# Mutational analysis of a minibinder against a Bacillales group-specific protein

Target, a group-specific protein from Bacillales (possibly one domain of it): MFTVDNYIGSVKTNLEKQSDLLVSNLKRIFAYNFSTDIELLDFSAFIEPTRFELSIRMFSMDKEANEVFYGGNDTTVFAGSEEILPEIEYHQLNDGQLDDFFEFYEQNEETLFPQEQKVFTDWFSQCWKKAGGASLNLPSYFVFHDDYKSYDLNNNEWIDDEEKWS

Starting binder, 87 residues: MSVKDVGYAGLKVFYKDGKIYVQFFDPESEDGELVEEKSFDDIESAKEYLKNVYSDPRDLFLAQLFARRAERDGRAYTAQFPLKLKK

In silico complex, binder last:
């Protein structure tokens, strides 16, 4: 009934429906007057896997892993964080299918999970580039919330967080 | 207080010293007071225990997912919201 290819294909399709919104929000944010205290941008993906919910928030960071805030008087300066993708549903499943799907997921997790993460990462990276992220000249990373690895959007590679904060 | 005395609890699962730890927190406590902690020598024991904790299939899946990933990754996983406990 359930297959890895059908699940992954469904995730891709649902994310693609959100690409224009994500690109639009990223273009708006890339036009911000970023505080000079900001040394990198973290784009954190928040995933709720039992309801297939994804949201994404951008954090402005320094090299010491602190979120940067602006306390000055210039109201045109941006720091802090901002939601760039409100919660979306990346897969649909009715309540009658939950037990069978969760068993399927567990049985295939070693294959599914890496592919799932790659789909999210590739989709975000593509939208980020289309929005002009490479021209921003700020180190920029995509990260699954609370993970120990970050995807370097400029260099197209996964790095350990130790490399990000040095 | 114990998990039998509360209707909902925060959930944290982590792997330490070869054991899977499952912790429950009082959602009404300002600092998230620890209500109860269990530890298991293997994933199958943890999964079996969790079947007695949660009746909602999503909550059970999430808790068992946390246990599998905590063991595999050696890190902690915390539920964003308190989960309903089985009576």
């Amino acid at each position: 009934m359930f297959t890895v290819d059908n699940y992954i294909g469904s995730v891709k399709t649902n994310l693609e429906k959100q690409s224009d919104l994500l690109v639009s929000n990223l273009k708006r944010i890339f036009a911000y007057n970023f505080s000079t205290d900001i040394e990198l941008l973290d784009f954190s993906a928040f995933i709720e896997p039992t309801r297939f919910e994804l949201s994404i928030r951008m954090f402005s960071m320094d090299k010491e892993a602190n979120e940067v805030f602006y306390g000055g008087n210039d109201t045109t300066v941006f720091a802090g964080s901002e939601e760039i993708l409100p919660e979306i549903e990346y897969h649909q499943l009715n309540d009658g299918q939950l037990d069978d799907f969760f068993e399927f997921y567990e049985q295939n997790e070693e294959t599914l999970f890496p592919q799932e993460q790659k789909v999210f990462t590739d989709w975000f990276s593509q939208c980020w580039k289309k929005a002009g992220g490479a021209s921003l000249n700020l180190p920029s990373y995509f990260v699954f919330h609370d993970d120990y690895k970050s995807y370097d959007l400029n260099n197209n590679e996964w790095i350990d967080d130790e490399e990000k904060w040095s | 207080m114990s998990v039998k005395d509360v209707g909902y609890a925060g959930l944290k699962v982590f792997y330490k010293d070869g054991k899977i730890y499952v912790q429950f927190f009082d959602p009404e406590s300002e600092d998230g007071e620890l209500v109860e902690e269990k530890s298991f020598d293997d994933i199958e024991s943890a999964k079996e225990y969790l079947k007695n904790v949660y009746s909602d299939p999503r909550d059970l899946f999430l808790a068992q997912l946390f246990a599998r990933r905590a063991e595999r990754d050696g890190r902690a996983y915390t539920a964003q919201f308190p989960l309903k406990l089985k009576k």

The binder's second helix lies against target loop residues P49, T50 and R51 and a helical face carrying F102, Y105, E106, E109 and F113. The following binder loop reaches target D146, D147 and Y148. All structures and binding effects are computed estimates, not measurements. Each design mutates the template, the best sequence so far, and is compared with it.

## 1. R58Y/R75P

Helix residue R58 contacts target T50, R51, L98 and F102 and pairs with D95, while loop residue R75 engages target D146, D147 and Y148. When R58Y/R75P is introduced, the predicted complex is much weaker. No reliable pose emerges, and the effects of the two lost arginines cannot be separated.

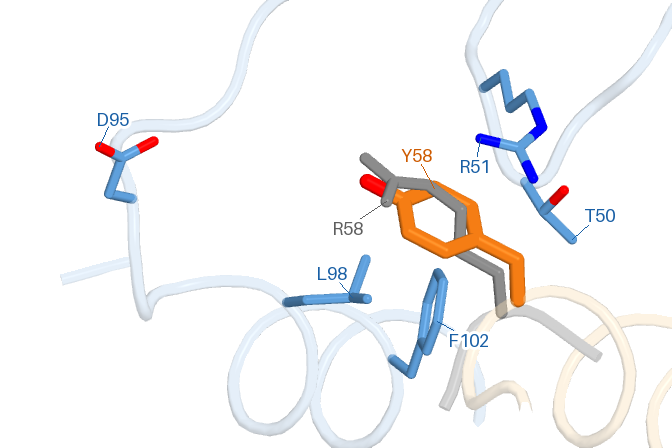
R58Y near target T50, R51, D95 and F102, with old side chains gray, new ones orange and target residues blue in all close-ups. Dashes in these pictures mark polar contacts in a single prediction; the text counts only contacts that most of the models share.

## 2. R68K/R72K

Both helix arginines form salt bridges with target E109, and R68 also with E106. Grafting R68K/R72K onto the template greatly loosens its predicted grip. K68 keeps E109 and hydrogen-bonds to the E106 backbone, while K72 moves to target E110. Charge is conserved, so arginine's reach and geometry probably matter at one or both positions.

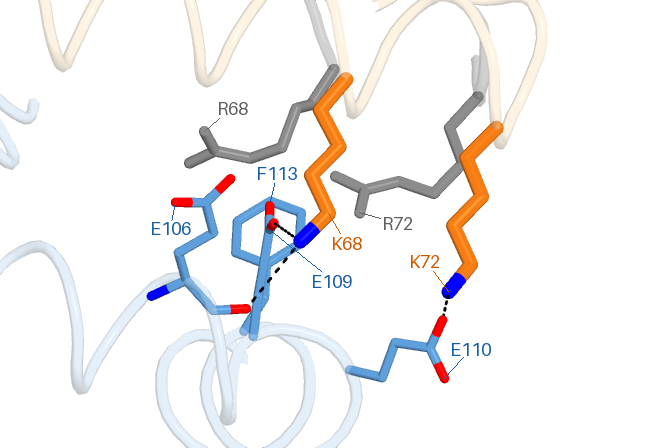
R68K/R72K with target E106, E109 and E110.

## 3. P57F/F61I

In the helix, P57 grazes target L98, D99 and F102, and F61 rests on target F102 and Y105. The predicted effect of P57F/F61I is weaker binding. F57 reaches L98, and I61 contacts T50 and F102 but not Y105. Lost aromatic packing may contribute, though neither mutation is isolated.

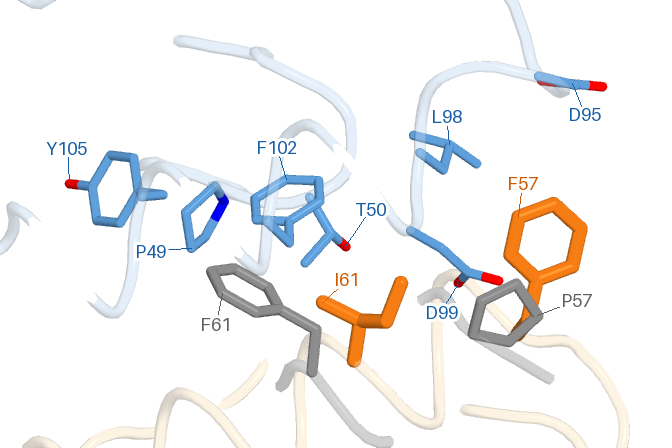
P57F/F61I with target L98, F102 and Y105.

## 4. F81H

Loop residue F81 has no stable contact with the target. F81H makes for a better predicted binder and becomes the template. H81 lies against target E48 and R51 and hydrogen-bonds to E53 and E87. Imidazole probably suits this charged patch because it offers polar interactions that a phenyl ring cannot.

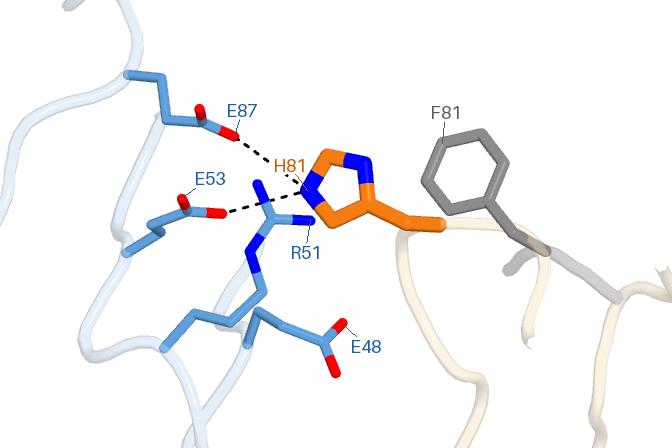
F81H with target E48, R51, E53 and E87.

## 5. R69N/A79G

Helix residue R69 hydrogen-bonds to target Y105, pairs with E109 and lies on F113, while loop residue A79 brushes target E48. The R69N/A79G variant is expected to bind far less tightly than the template. The model cannot place it reliably. Asparagine is probably too short to replace R69, and glycine may loosen the loop.

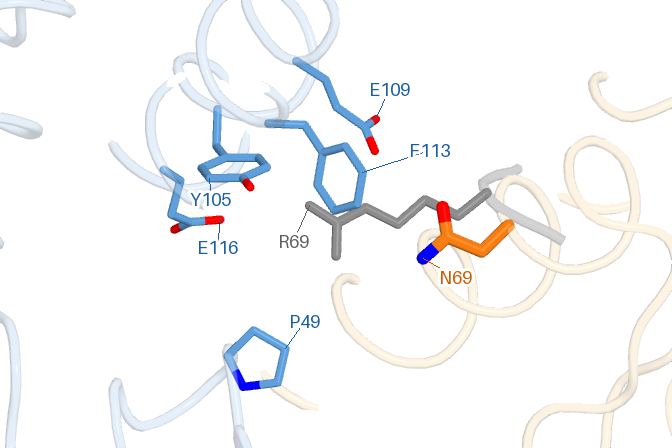
R69N with target Y105, E109 and F113.

## 6. L62E/R72F

Helix residue L62 covers target P49 and T50, and R72 pairs with target E109. With L62E/R72F, the modelled complex is much weaker. E62 retains T50 but sits near target E48, and F72 makes no lasting contact. Charge repulsion and the lost salt bridge are both plausible causes.

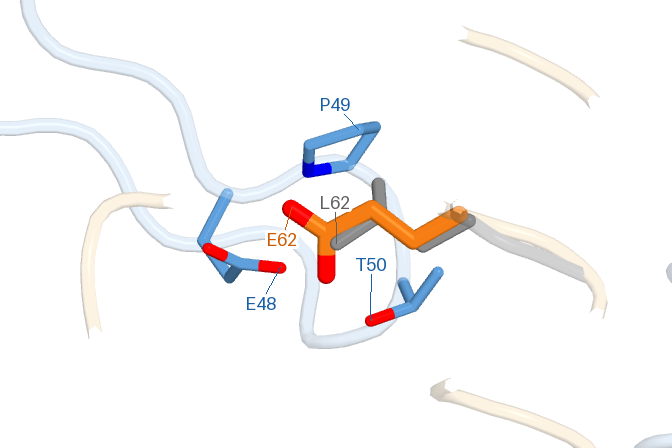
L62E with target E48, P49 and T50.

## 7. L65T/R75K

Helix residue L65 rests on target Y105 and E109, while R75 now bonds to the target H145 backbone and contacts D147 and Y148. Adding L65T/R75K sharply loosens the predicted grip. T65 only skims E109, and K75 keeps the D147 salt bridge and Y148 contact but loses the backbone bond. Either loss could contribute.

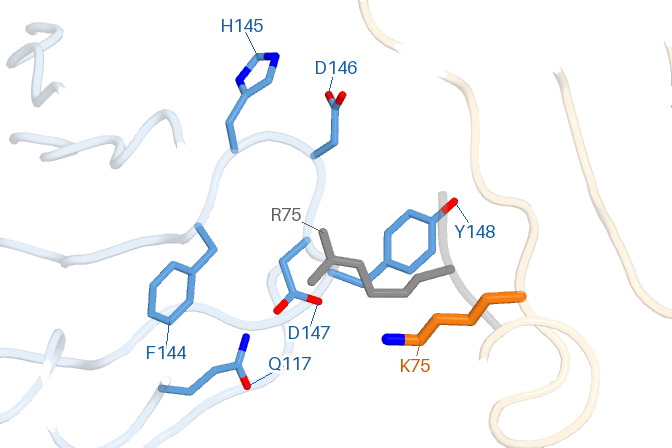
R75K with target H145, D147 and Y148.

## 8. L65K

Here L65, against target Y105 and E109, is mutated alone. The expected effect of L65K is much weaker binding. The pose shifts, K65 only grazes target P49 and E106, and binder L62 leaves P49. Despite the nearby glutamates, this position appears to need leucine's nonpolar shape more than a positive charge.

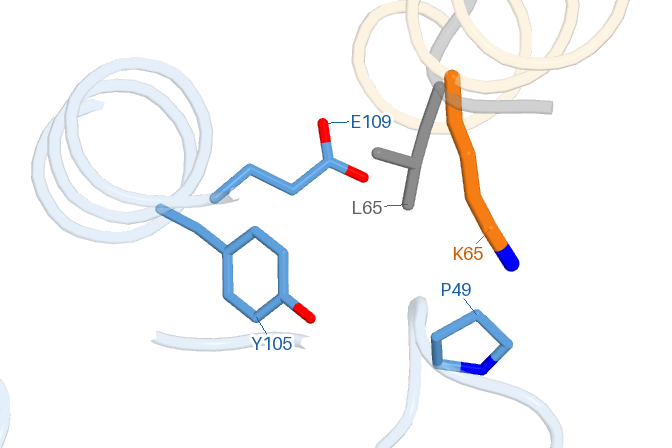
L65K with target P49, Y105 and E109.

## 9. T78V

Loop residue T78 hydrogen-bonds to target D146 through both backbone and side chain. T78V makes for a far worse predicted binder. V78 scarcely reaches D146, and binder A76 also loses contact with it. Valine nearly matches threonine in shape, so the hydroxyl probably anchors the loop.

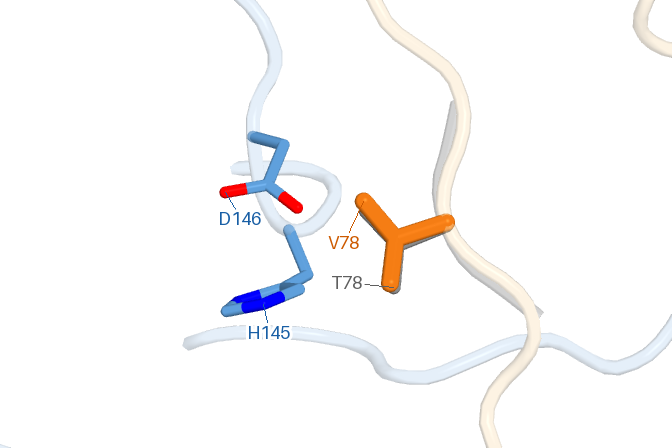
T78V with target H145 and D146.

## 10. R58M

In the template, R58 pairs with target D95 and lies on L98 and F102. The R58M variant is predicted to bind more tightly, and it is carried forward. M58 settles on target T50 and F102, although the D95 salt bridge and that between binder K47 and target E106 disappear. A flexible, neutral chain probably suits this partly nonpolar patch and avoids repulsion from target R51.

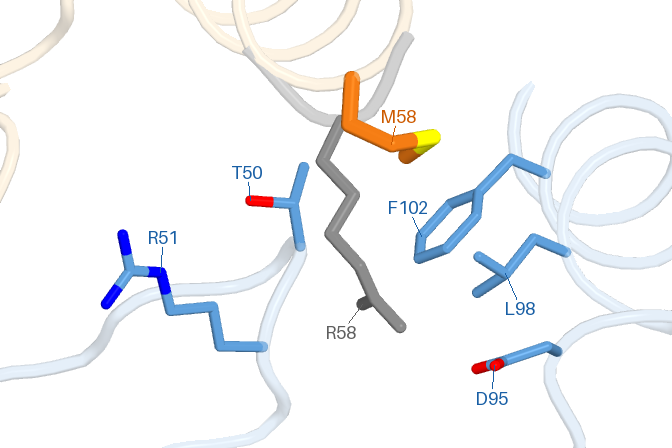
R58M with target T50, R51, D95 and F102.

## 11. L65F/R69E

L65 now contacts target E109, and R69 bridges target Y105, E109 and F113. When L65F/R69E is introduced, the predicted complex is far weaker. No dependable pose results. Glutamate would presumably repel E109, and phenylalanine may crowd the helix contact.

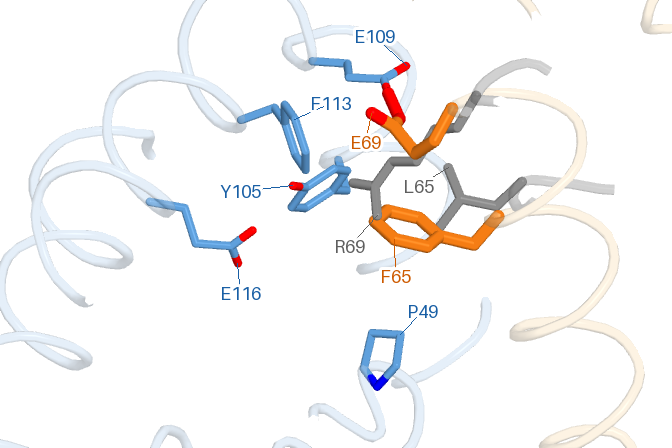
L65F/R69E with target Y105, E109 and F113.

## 12. E71K

Helix residue E71 makes no persistent target contact. Grafting on E71K leaves the predicted grip about the same, and the template is retained. K71 also stays clear of the target, which probably explains why the charge reversal matters little.

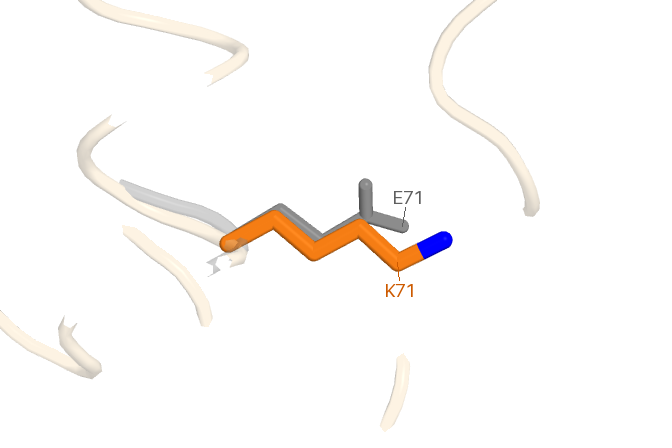
E71K, with no target residue close enough to draw.

## 13. R72Q/A76G

R72 pairs with target E109, and loop residue A76 rests on target D146. The computed effect of R72Q/A76G is much weaker binding. Q72 only brushes target E110, G76 skims target H145 and D146, and binder R69 loses its bond to Y105. Lost charge and a more flexible loop may both contribute.

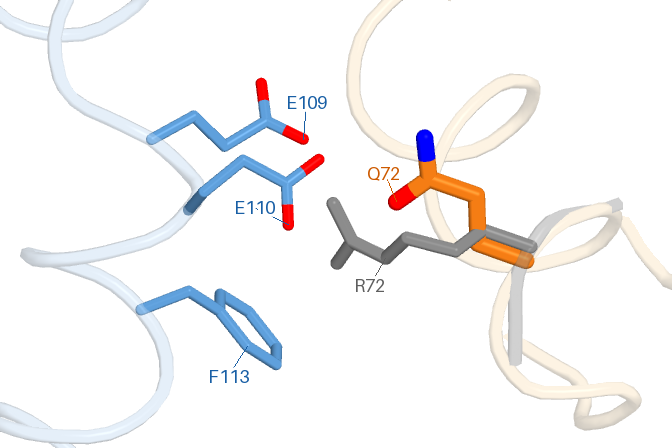
R72Q with target E109, E110 and F113.

## 14. R69K/D73F

R69 engages target Y105, E109 and F113, while helix residue D73 lightly touches target F113 and Y148. R69K/D73F makes for a much worse predicted binder. F73 gains packing on target F113 and P114, but K69 retains only F113. Lysine apparently cannot reproduce arginine's polar network, although F73 may share responsibility.

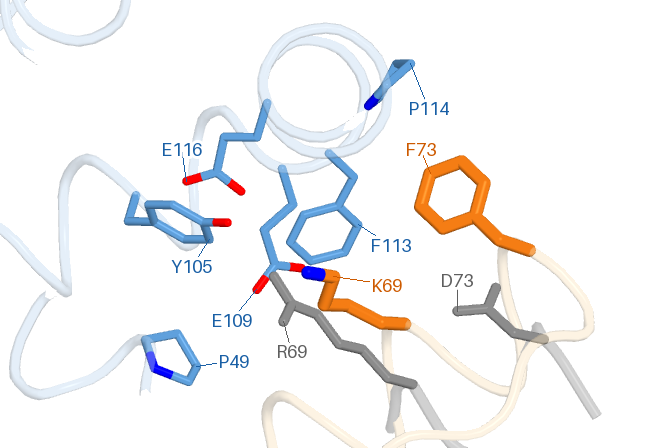
R69K/D73F with target Y105, E109, F113 and P114.

## 15. Y54L/A76P

Loop residue Y54 has no stable target contact, and A76 lies on target D146. The Y54L/A76P variant is predicted to bind more tightly and becomes the template. P76 covers both D146 and target Y148, and binder H81 trades its hydrogen bond to target E87 for one to R51. Proline may stiffen the loop favorably. L54 remains off the interface, but an indirect contribution cannot be excluded.

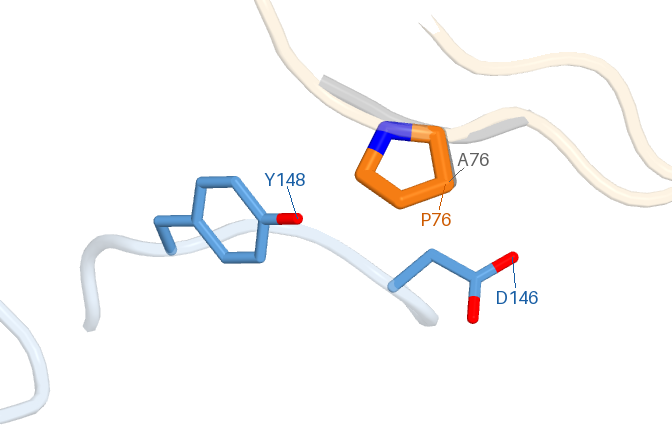
A76P with target D146 and Y148.

## 16. R69W/P76R

R69 contacts target Y105, E109 and F113, and P76 covers target D146 and Y148. With R69W/P76R, the modelled complex is much weaker. W69 packs against target P49, E109 and F113 and hydrogen-bonds to E109, but lacks the salt bridge and the Y105 bond. R76 only grazes proline's former partners. Added bulk seems not to offset these losses.

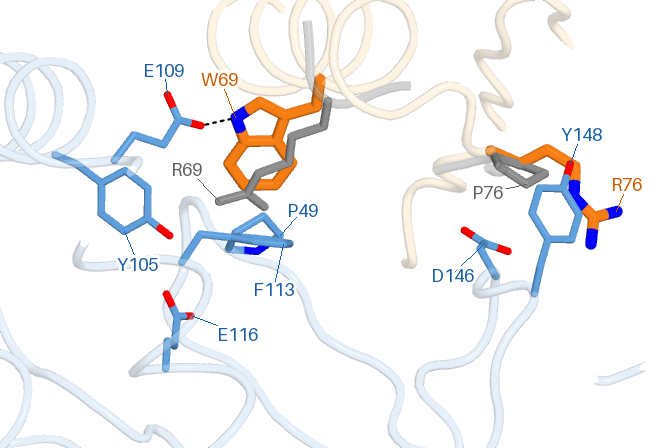
R69W/P76R with target E109, F113, D146 and Y148.

## 17. R69Q/R75H

R69 and R75 form salt bridges with target E109 and D147, respectively. Grafting R69Q/R75H onto the template greatly loosens its predicted grip. The binder has no well-defined placement, plausibly because two shorter, largely neutral side chains cannot maintain those pairings.

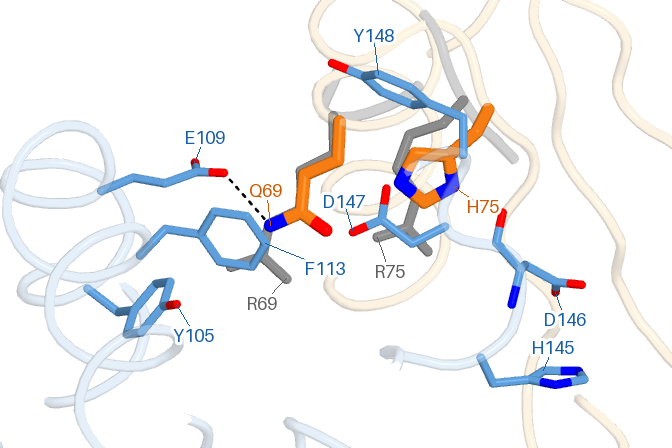
R69Q/R75H with target Y105, E109, D147 and Y148.

## 18. R75K/Q80L

R75 engages target H145, D147 and Y148, while loop residue Q80 lies on target F46 and E48 and bonds to E48 through its backbone. The predicted effect of R75K/Q80L is weaker binding. L80 preserves those contacts and adds target I47. K75 still touches D147 and Y148 but loses the salt bridge and the H145 backbone bond, making it the more plausible cause.

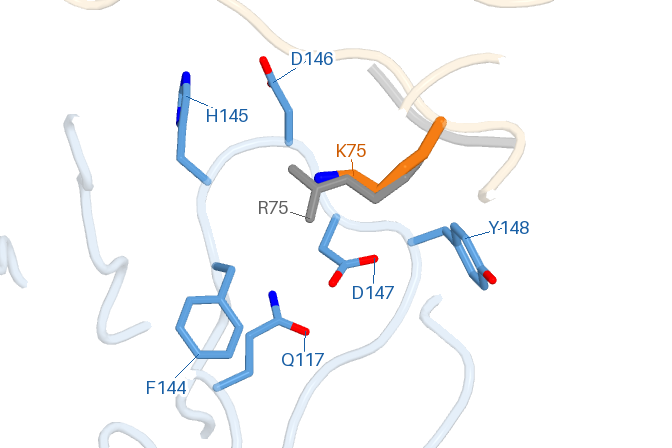
R75K with target H145, D147 and Y148.

## Best design and target preferences

The best design is design 15, which carries Y54L/R58M/A76P/F81H and is predicted to bind far better than the starting binder, with a confidently modelled interface.

Final sequence: MSVKDVGYAGLKVFYKDGKIYVQFFDPESEDGELVEEKSFDDIESAKEYLKNVLSDPMDLFLAQLFARRAERDGRPYTAQHPLKLKK

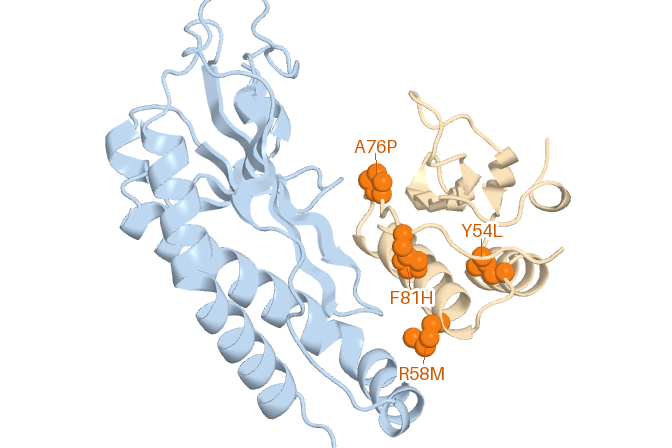
The final complex, with the target pale blue, the binder pale orange and side chains that differ from the start as orange spheres.

Along the binder helix, the predictions favor nonpolar side chains: methionine at 58 and phenylalanine at 61 over target T50 and F102, leucine at 62 over P49 and T50, and leucine at 65 against E109. Binder F66 adds packing on P49.

The acidic surfaces favor arginine at binder positions 69 and 72, facing target E109, and at 75, facing D147. Every design replacing one of them is predicted to fare worse, even with lysine, although each carries a second mutation.

In the binder loop, the predictions favor proline at 76 against target D146 and Y148, a threonine hydroxyl at 78 for D146, and histidine at 81 beside E48 and R51. Binder Y77 and Q80 add contacts with target F113 and with F46 and E48, respectively.

The clearest changes to avoid are lysine at binder position 65 and loss of the hydroxyl at 78. Paired mutations also argue against acidic residues at 62 or 69 and glycine at 76 or 79, while position 71 appears to tolerate either charge.